# Fitting a minibinder to a surface of mixed chemistry

How can a small protein cover greasy side chains while accommodating the charges beside them? That is the problem at this site on a nuclear transport factor 2 family protein from Pseudomonadota, where methionines, valines and a phenylalanine lie among lysines, arginines and a glutamate.

Target sequence: MQIKPAPTTPPAVVPYGHPDFFDAYGAAWGFKETLINFYAPDGQYTDKASMVVVKGHEMLARFMKVYLQFSPKCTVTFINWIKSDKGFAAEWVWEGTNDGPLRLHGQESPKNGKPWSIPGISICTVNDQGKIQTHADYWDSDALLATWK

Starting binder: DDDDDDDDDDRREIREMLEEIIELLRKKGLDVDDFLDFFREYRKRFGGNPRDIVHFLDFILIILEVDDD

Backbone model:
């Protein structure tokens, strides 16, 4: 399976409503110092597959460090969205390889280098400054765990 | 129930993980009340199986224990 190559340069941080927002925000998921700047200081990220909730830039950066240690070259690409002035719902693809450690749902990454390409959905709200206030991801973690067998 | 071995073991493990998480949050200057609010909501929506709760708390510990840069 072929997966999208990771970008090597952080995207510009742009507010919601900017024409480059979805490209930049998707790319930012590979760069923890960049992604946090898309969020309000008290912004909240939820991953419904791992049941994680993190609030604030410190905890969000920690969450990112965990999956980036697992899959350093992973990427998020937003492919379709419905949006309003106050937020958006977006389809994405998360792609990467099993390169490092991760424990999820009681299973451990075998570090087998297998590629994966996993679709999902984000539901997000934004504040008056165009920063993410809440972001919830919905995806099927069994698709990832199947590559660990 | 005070003497069901499986239930007592799971409850003890969960309490120990919660205590460790709270200690780590305090040590790092992170908001304990935000975590406790989230855990209560998690329990309402998803947390009936003690092994699922253990896995969830384990992932929170992984996030809190990841090496600082």
């Amino acid at each position: 399976m072929q997966i999208k190559p990771a970008p090597t340069t952080p995207p510009a941080v742009v507010p919601y409503g900017h024409p480059d927002f979805f490209d930049a925000y998707g790319a930012a998921w590979g760069f923890k110092e960049t992604l946090i700047n898309f969020y309000a200081p008290d912004g909240q990220y939820t991953d419904k597959a791992s049941m994680v909730v993190v609030k604030g830039h410190e905890m969000l950066a920690r969450f990112m460090k965990v999956y980036l240690q697992f899959s350093p070259k992973c990427t998020v690409t937003f492919i379709n969205w419905i949006k309003s002035d106050k937020g958006f719902a977006a389809e994405w693809v998360w792609e990467g390889t099993n390169d490092g450690p991760l424990r999820l749902h009681g299973q451990e990454s075998p570090k087998n280098g297998k590629p994966w390409s996993i679709p999902g959905i984000s539901i997000c709200t934004v504040n008056d400054q165009g920063k993410i206030q809440t972001h919830a991801d919905y995806w099927d973690s069994d698709a990832l765990l199947a590559t660990w067998k | 129930d005070d003497d069901d071995d499986d239930d007592d073991d799971d409850r003890r493990e969960i309490r120990e993980m919660l205590e460790e998480i709270i200690e780590l949050l305090r040590k790092k200057g992170l908001d304990v009340d935000d975590f406790l609010d989230f855990f209560r909501e998690y329990r309402k929506r998803f947390g009936g199986n003690p092994r699922d709760i253990v896995h969830f708390l384990d992932f929170i510990l992984i996030i809190l224990e990841v090496d600082d840069d």

The binder has 69 residues and three helices, followed by an acidic tail. Every structure and binding effect here is computed, and none is an experimental finding. Each variant is built on the running best and compared with it. Residues belong to the binder unless marked as the target's.

## L30F/D34E

Is L30F/D34E favourable or unfavourable for binding?

Prediction: Favourable, and both substitutions are kept. In the loop after helix 1, L30 touches target M59, while the broader F30 also covers target E58. In helix 2, E34 preserves the salt bridge that D34 makes with target K55. The extra packing may outweigh polar contacts lost by the tail, though neither substitution can take sole credit.

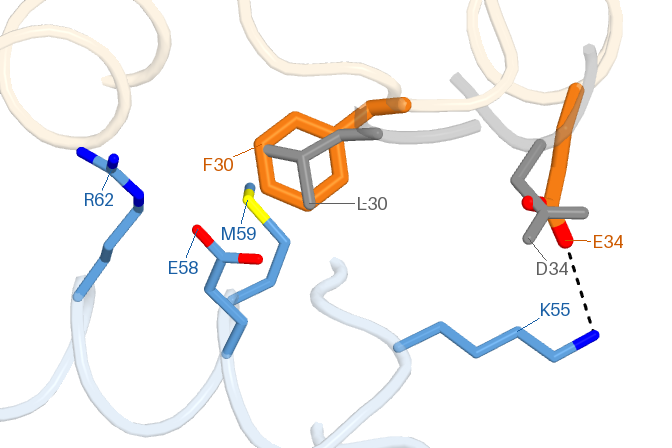
L30F/D34E near target K55, E58, M59 and R62, with old side chains gray, new ones orange and target residues blue. Each close-up shows one of several predicted models, with close polar atoms joined by dashes; only those that persist from model to model count as bonds in the text.

## D58E/D67P

Does D58E/D67P weaken or strengthen the association?

Prediction: It weakens it, so the pair is dropped. In helix 3, E58 retains the salt bridge to target R103 and adds packing. In the tail, proline trades a salt bridge with target K65 for a backbone hydrogen bond. Losing that charge pair may matter, as may the packing lost by F46, H55 and F59.

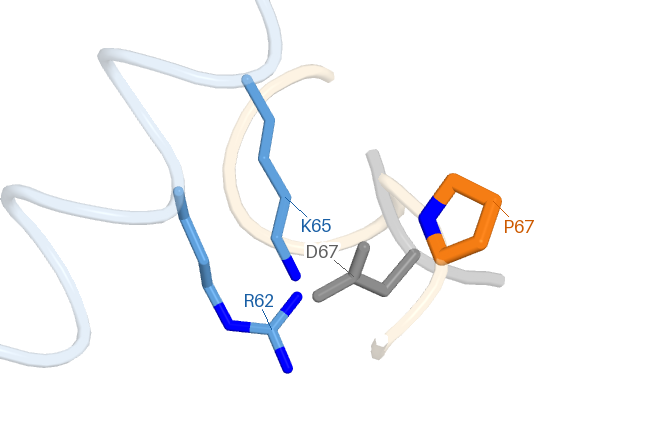
D67P beside target R62 and K65.

## L64V

Would L64V compromise the binder's hold?

Prediction: Yes, severely, and leucine stays. At the end of helix 3, L64 rests against target M59 and forms a backbone hydrogen bond with target R62. With valine, no reliable bound arrangement emerges. Its shorter reach and branching next to the backbone may both suit this position poorly.

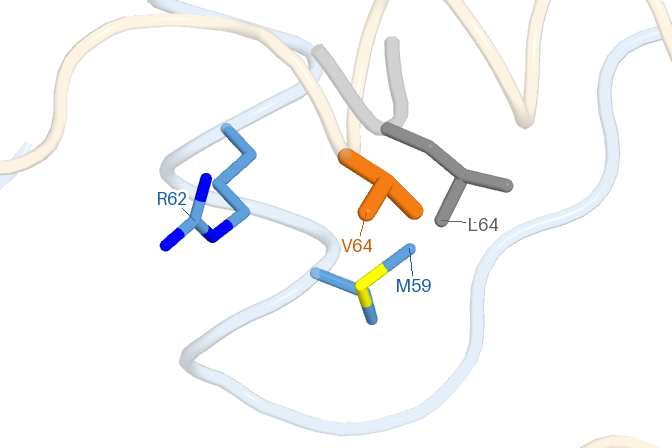
L64V near target M59 and R62.

## I62Q

Following I62Q, how does the binder compare with the running best?

Prediction: It binds better and takes over. I62, in helix 3, lies against target V66 and R103. Glutamine preserves that packing and adds a hydrogen bond to the backbone of target R103. The likely benefit is a side chain with both a nonpolar stem and a polar tip.

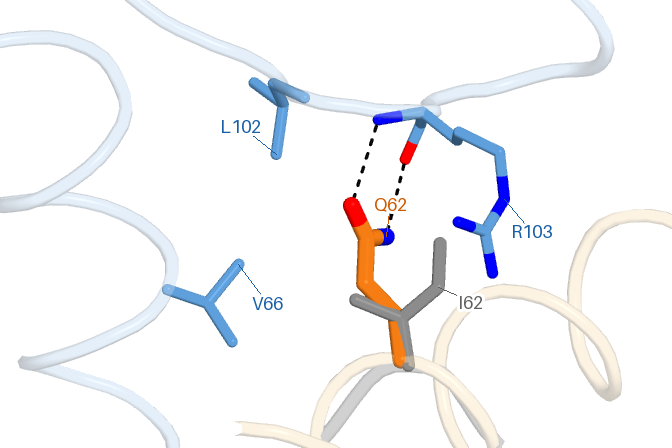
I62Q among target V66, L102 and R103.

## H55Y

Would H55Y hurt how the binder sticks?

Prediction: Probably no real effect, and histidine remains. From helix 3, H55 touches target loop residues H105 and G106, whereas tyrosine touches only the former. Packing gains and losses elsewhere may cancel out.

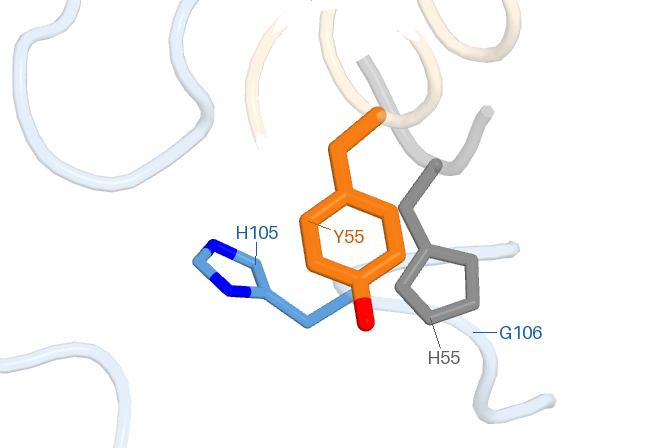
H55Y beside target H105 and G106.

## I60V/D67P

Is I60V/D67P favourable or unfavourable?

Prediction: Favourable, and both are carried forward. Shortening I60 in helix 3 leaves it only grazing target V52, while P67 keeps the backbone hydrogen bond that D67 now makes with target K65. These contacts do not explain the gain. Proline might stiffen the tail usefully, but its earlier pairing with D58E fares worse.

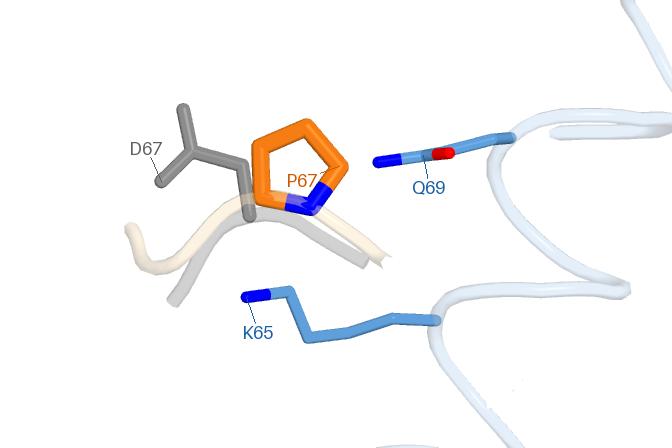
D67P near target K65 and Q69.

## V66P/P67A

Does V66P/P67A weaken or strengthen the association?

Prediction: It weakens it and is set aside. Binder V66 packs against target R62, K65 and V66, with a backbone hydrogen bond to target R62. P66 keeps only the packing on target K65, and A67 loses its predecessor's hydrogen bond there. D68 also loses its salt bridge to target R62. Shifting the proline seems to pull the tail out of position.

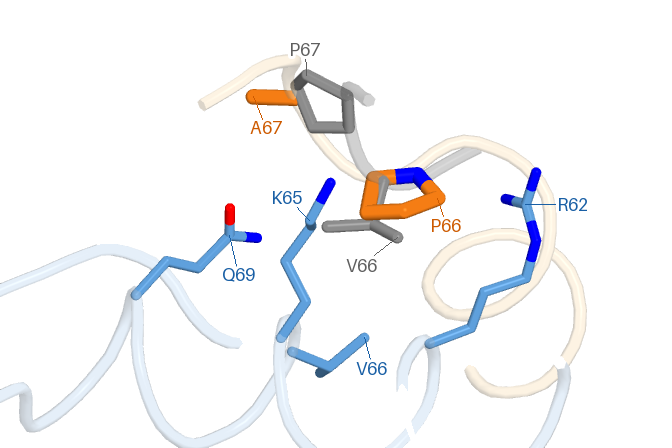
V66P/P67A alongside target R62, K65, V66 and Q69.

## K28R/L64Q

Would K28R/L64Q compromise the hold?

Prediction: Yes, badly, so neither is kept. K28, in helix 1, leans on target R62 despite their like charges, while arginine finds no lasting contact. Q64 makes a backbone hydrogen bond to target R62 but gives up leucine's packing on target M59. F30, E34 and F46 lose contacts too, suggesting a wider disturbance.

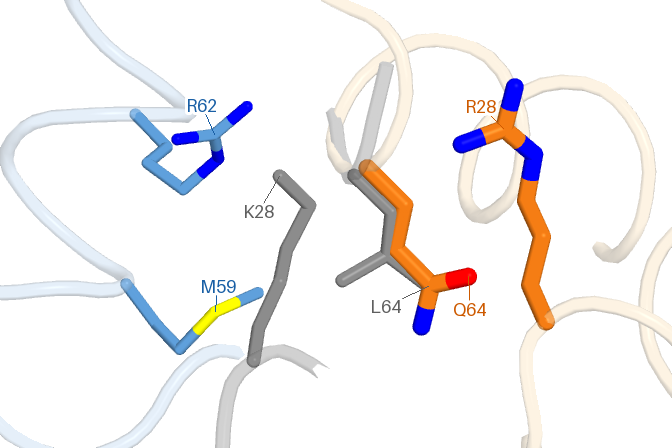
K28R/L64Q near target M59 and R62.

## F30M

Following F30M, how does the binder compare?

Prediction: It binds worse, so F30 stays. Methionine still reaches target M59 but no longer covers target E58. This single substitution suggests that a broad, rigid ring fits here better than a flexible chain.

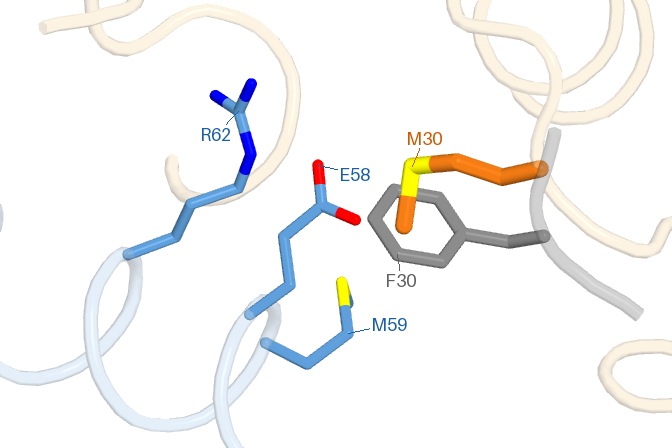
F30M facing target E58, M59 and R62.

## D58E/L64E/P67Q

Would D58E/L64E/P67Q hurt how the binder sticks?

Prediction: Yes, greatly, and the running best stands. The original residues supply a salt bridge to target R103, packing on target M59 and a backbone hydrogen bond to target K65, respectively. The variant has no dependable bound structure. Putting a charge against methionine is a plausible cause, though the substitutions cannot be separated.

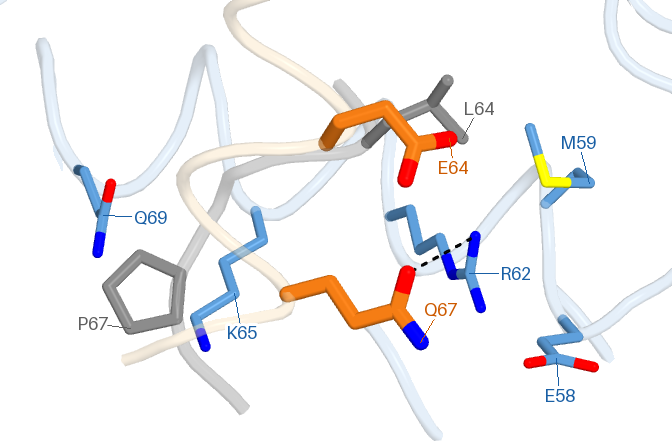
L64E and P67Q near target E58, M59, R62, K65 and Q69.

## H55D/D58E

Is H55D/D58E favourable or unfavourable?

Prediction: Unfavourable, and it is discarded. D55 gains a hydrogen bond to target H105 but loses touch with target G106. E58 again keeps the salt bridge to target R103 and adds packing. The new contacts may not repay the loss of a ring and the cost of stripping water from an added charge.

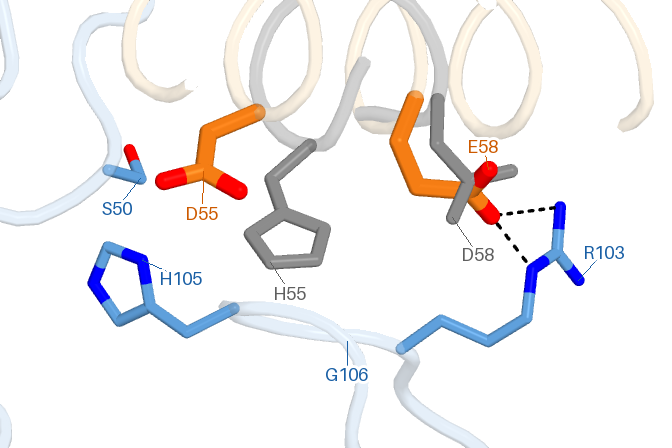
H55D/D58E near target S50, R103, H105 and G106.

## L64A

Does L64A weaken or strengthen the association?

Prediction: It weakens it, and leucine is retained. Alanine loses the packing on target M59 and only brushes target R62, which supports a need for reach here. Yet alanine does less harm than the larger valine, so size cannot be the whole explanation.

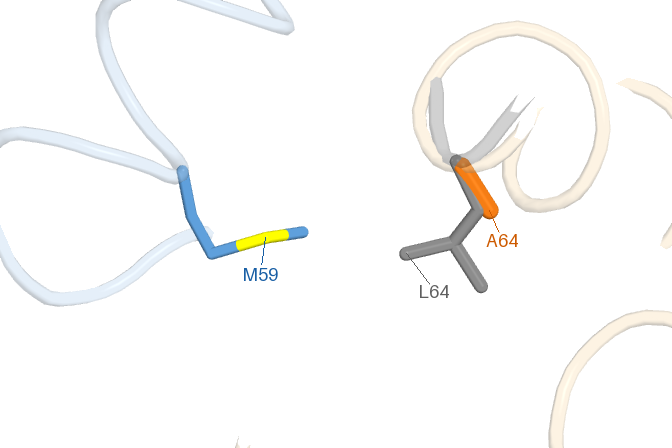
L64A opposite target M59.

## H55L/D58W/F59W

Would H55L/D58W/F59W compromise the hold?

Prediction: Yes, probably, and it is not adopted. L55 trades target G106 for target M51, and W58 touches target R103 without a salt bridge. In helix 3, F59 nestles among target S50, V52, F63 and L104. Tryptophan exchanges the last for target V66 and L102, and hydrogen bonds to the backbone of target S50. The added bulk apparently fails to offset lost contacts, including the E34 salt bridge.

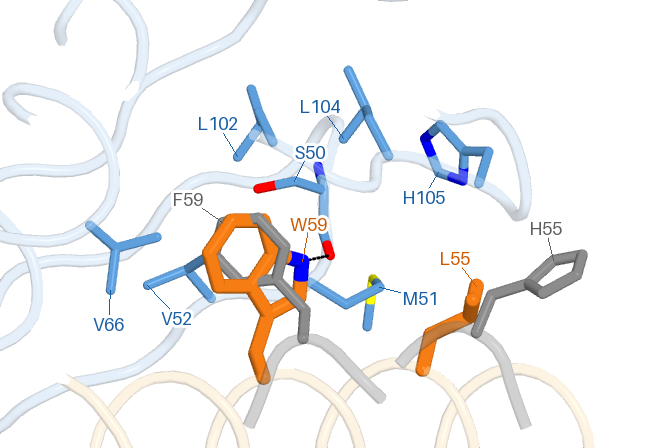
H55L and F59W among target S50, M51, V52, V66, L102, L104 and H105.

## F30L/Q62G

Following F30L/Q62G, how does the binder compare?

Prediction: It binds far worse, and both earlier residues stay. L30 keeps target M59 but lets go of target E58. G62 hardly reaches target V66 and loses both the packing and the hydrogen bond at target R103. Glycine may also loosen helix 3.

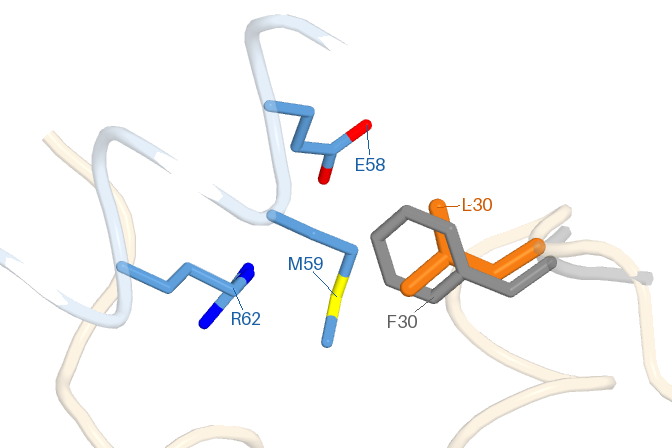
F30L near target E58, M59 and R62.

## F56H/D58N/V66A

Would F56H/D58N/V66A hurt how the binder sticks?

Prediction: Yes, a great deal, so none is kept. F56, in helix 3, covers target M51 and V52. Histidine hydrogen bonds to the backbone of the former but leaves the latter. N58 reduces the salt bridge with target R103 to a hydrogen bond, and A66 stops packing against target R62 and V66. Polar bonds seem a poor substitute for the lost packing and charge.

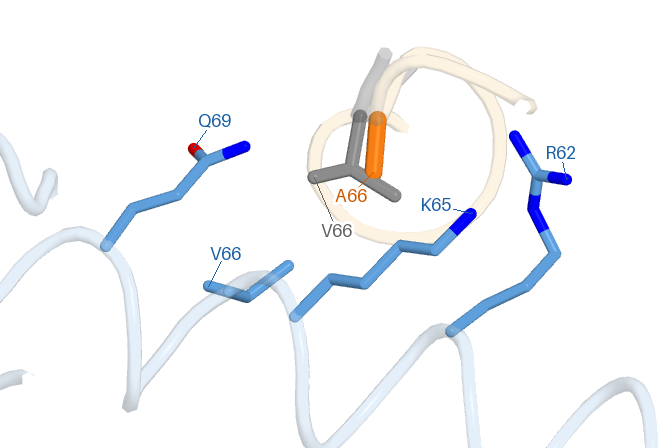
V66A beside target R62, K65, V66 and Q69.

## H55E/F59V/L64I

Is H55E/F59V/L64I favourable or unfavourable?

Prediction: Unfavourable, leaving the running best unchanged. E55 hydrogen bonds to target H105 but loses target G106. Of the target residues around F59, valine reaches only V52. I64 makes a backbone hydrogen bond to target R62 but misses target M59. Thinner packing along helix 3 is the likely cost.

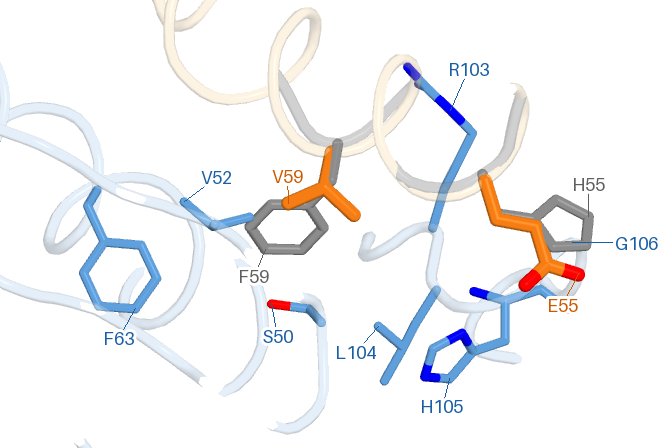
H55E and F59V near target S50, V52, F63, R103, L104, H105 and G106.

## E20R/F38I/H55Y

Does E20R/F38I/H55Y weaken or strengthen the association?

Prediction: It strengthens it and becomes the running best. Position 20, in helix 1, has no persistent target contact with either residue. In helix 2, I38 touches target V53 as F38 does, and Y55 now covers both target H105 and G106, like histidine. E34 loses its salt bridge. The contacts leave the gain unexplained, and H55Y alone looks neutral in the earlier design.

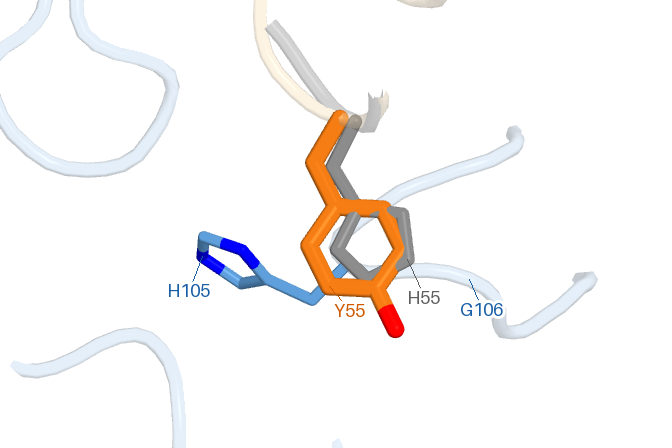
H55Y against target H105 and G106.

## D9R/Y42F

Would D9R/Y42F compromise the hold?

Prediction: Unlikely; the hold stays about the same, and the pair is not kept. Neither residue at position 9 of helix 1 engages the target steadily. In helix 2, F42 packs against target M51 as Y42 does, suggesting that the hydroxyl is dispensable. Nearby, F46 shifts from target M51 to target T46 and K48.

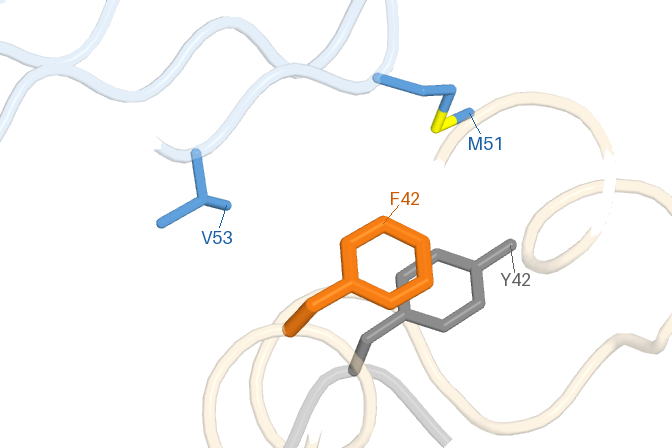
Y42F beside target M51 and V53.

## The resulting design

The overall best carries E20R/L30F/D34E/F38I/H55Y/I60V/I62Q/D67P. It is predicted to bind far better than the starting binder, with a confidently modelled interface.

Final binder: DDDDDDDDDDRREIREMLERIIELLRKKGFDVDEFLDIFREYRKRFGGNPRDIVYFLDFVLQILEVPDD

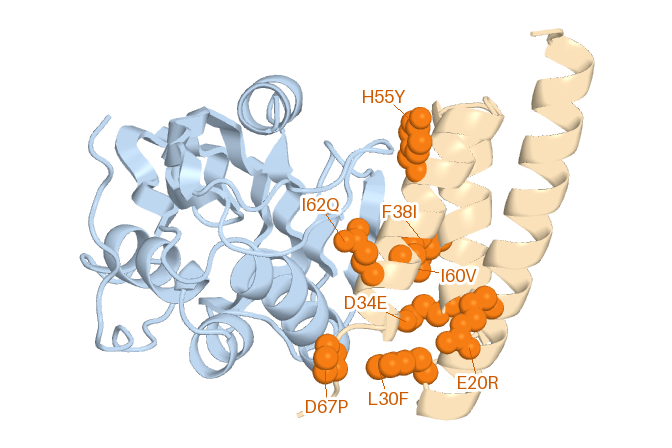
The final complex, with the target pale blue, the binder pale orange and side chains that differ from the start as orange spheres.

## What this target asks of a binder

The predictions favour a nonpolar core. F59 and I63 cover target V52 and F63, while I38, Y42, F46 and F56 line the target strand from M51 to V53. Single substitutions give the clearest support to leucine at 64 and phenylalanine at 30, both against target M59, and to glutamine at 62, which reaches the backbone of target R103.

Around that core, they favour aspartate at 58 for target R103 and histidine or tyrosine at 55 for target H105. The preferred tail runs along target R62 and K65, with V66 and P67 making backbone hydrogen bonds and D68 and D69 pairing with the charges. These preferences are less certain because they rest largely on combined substitutions.

The predictions argue most firmly against shortening L64 or making F30 a methionine. Variants with a polar residue at 64, an acid at 55, a replacement for D58 or F59, glycine at 62 or proline at 66 also fare worse, though always alongside other changes. An added hydrogen bond looks most useful when the existing packing survives.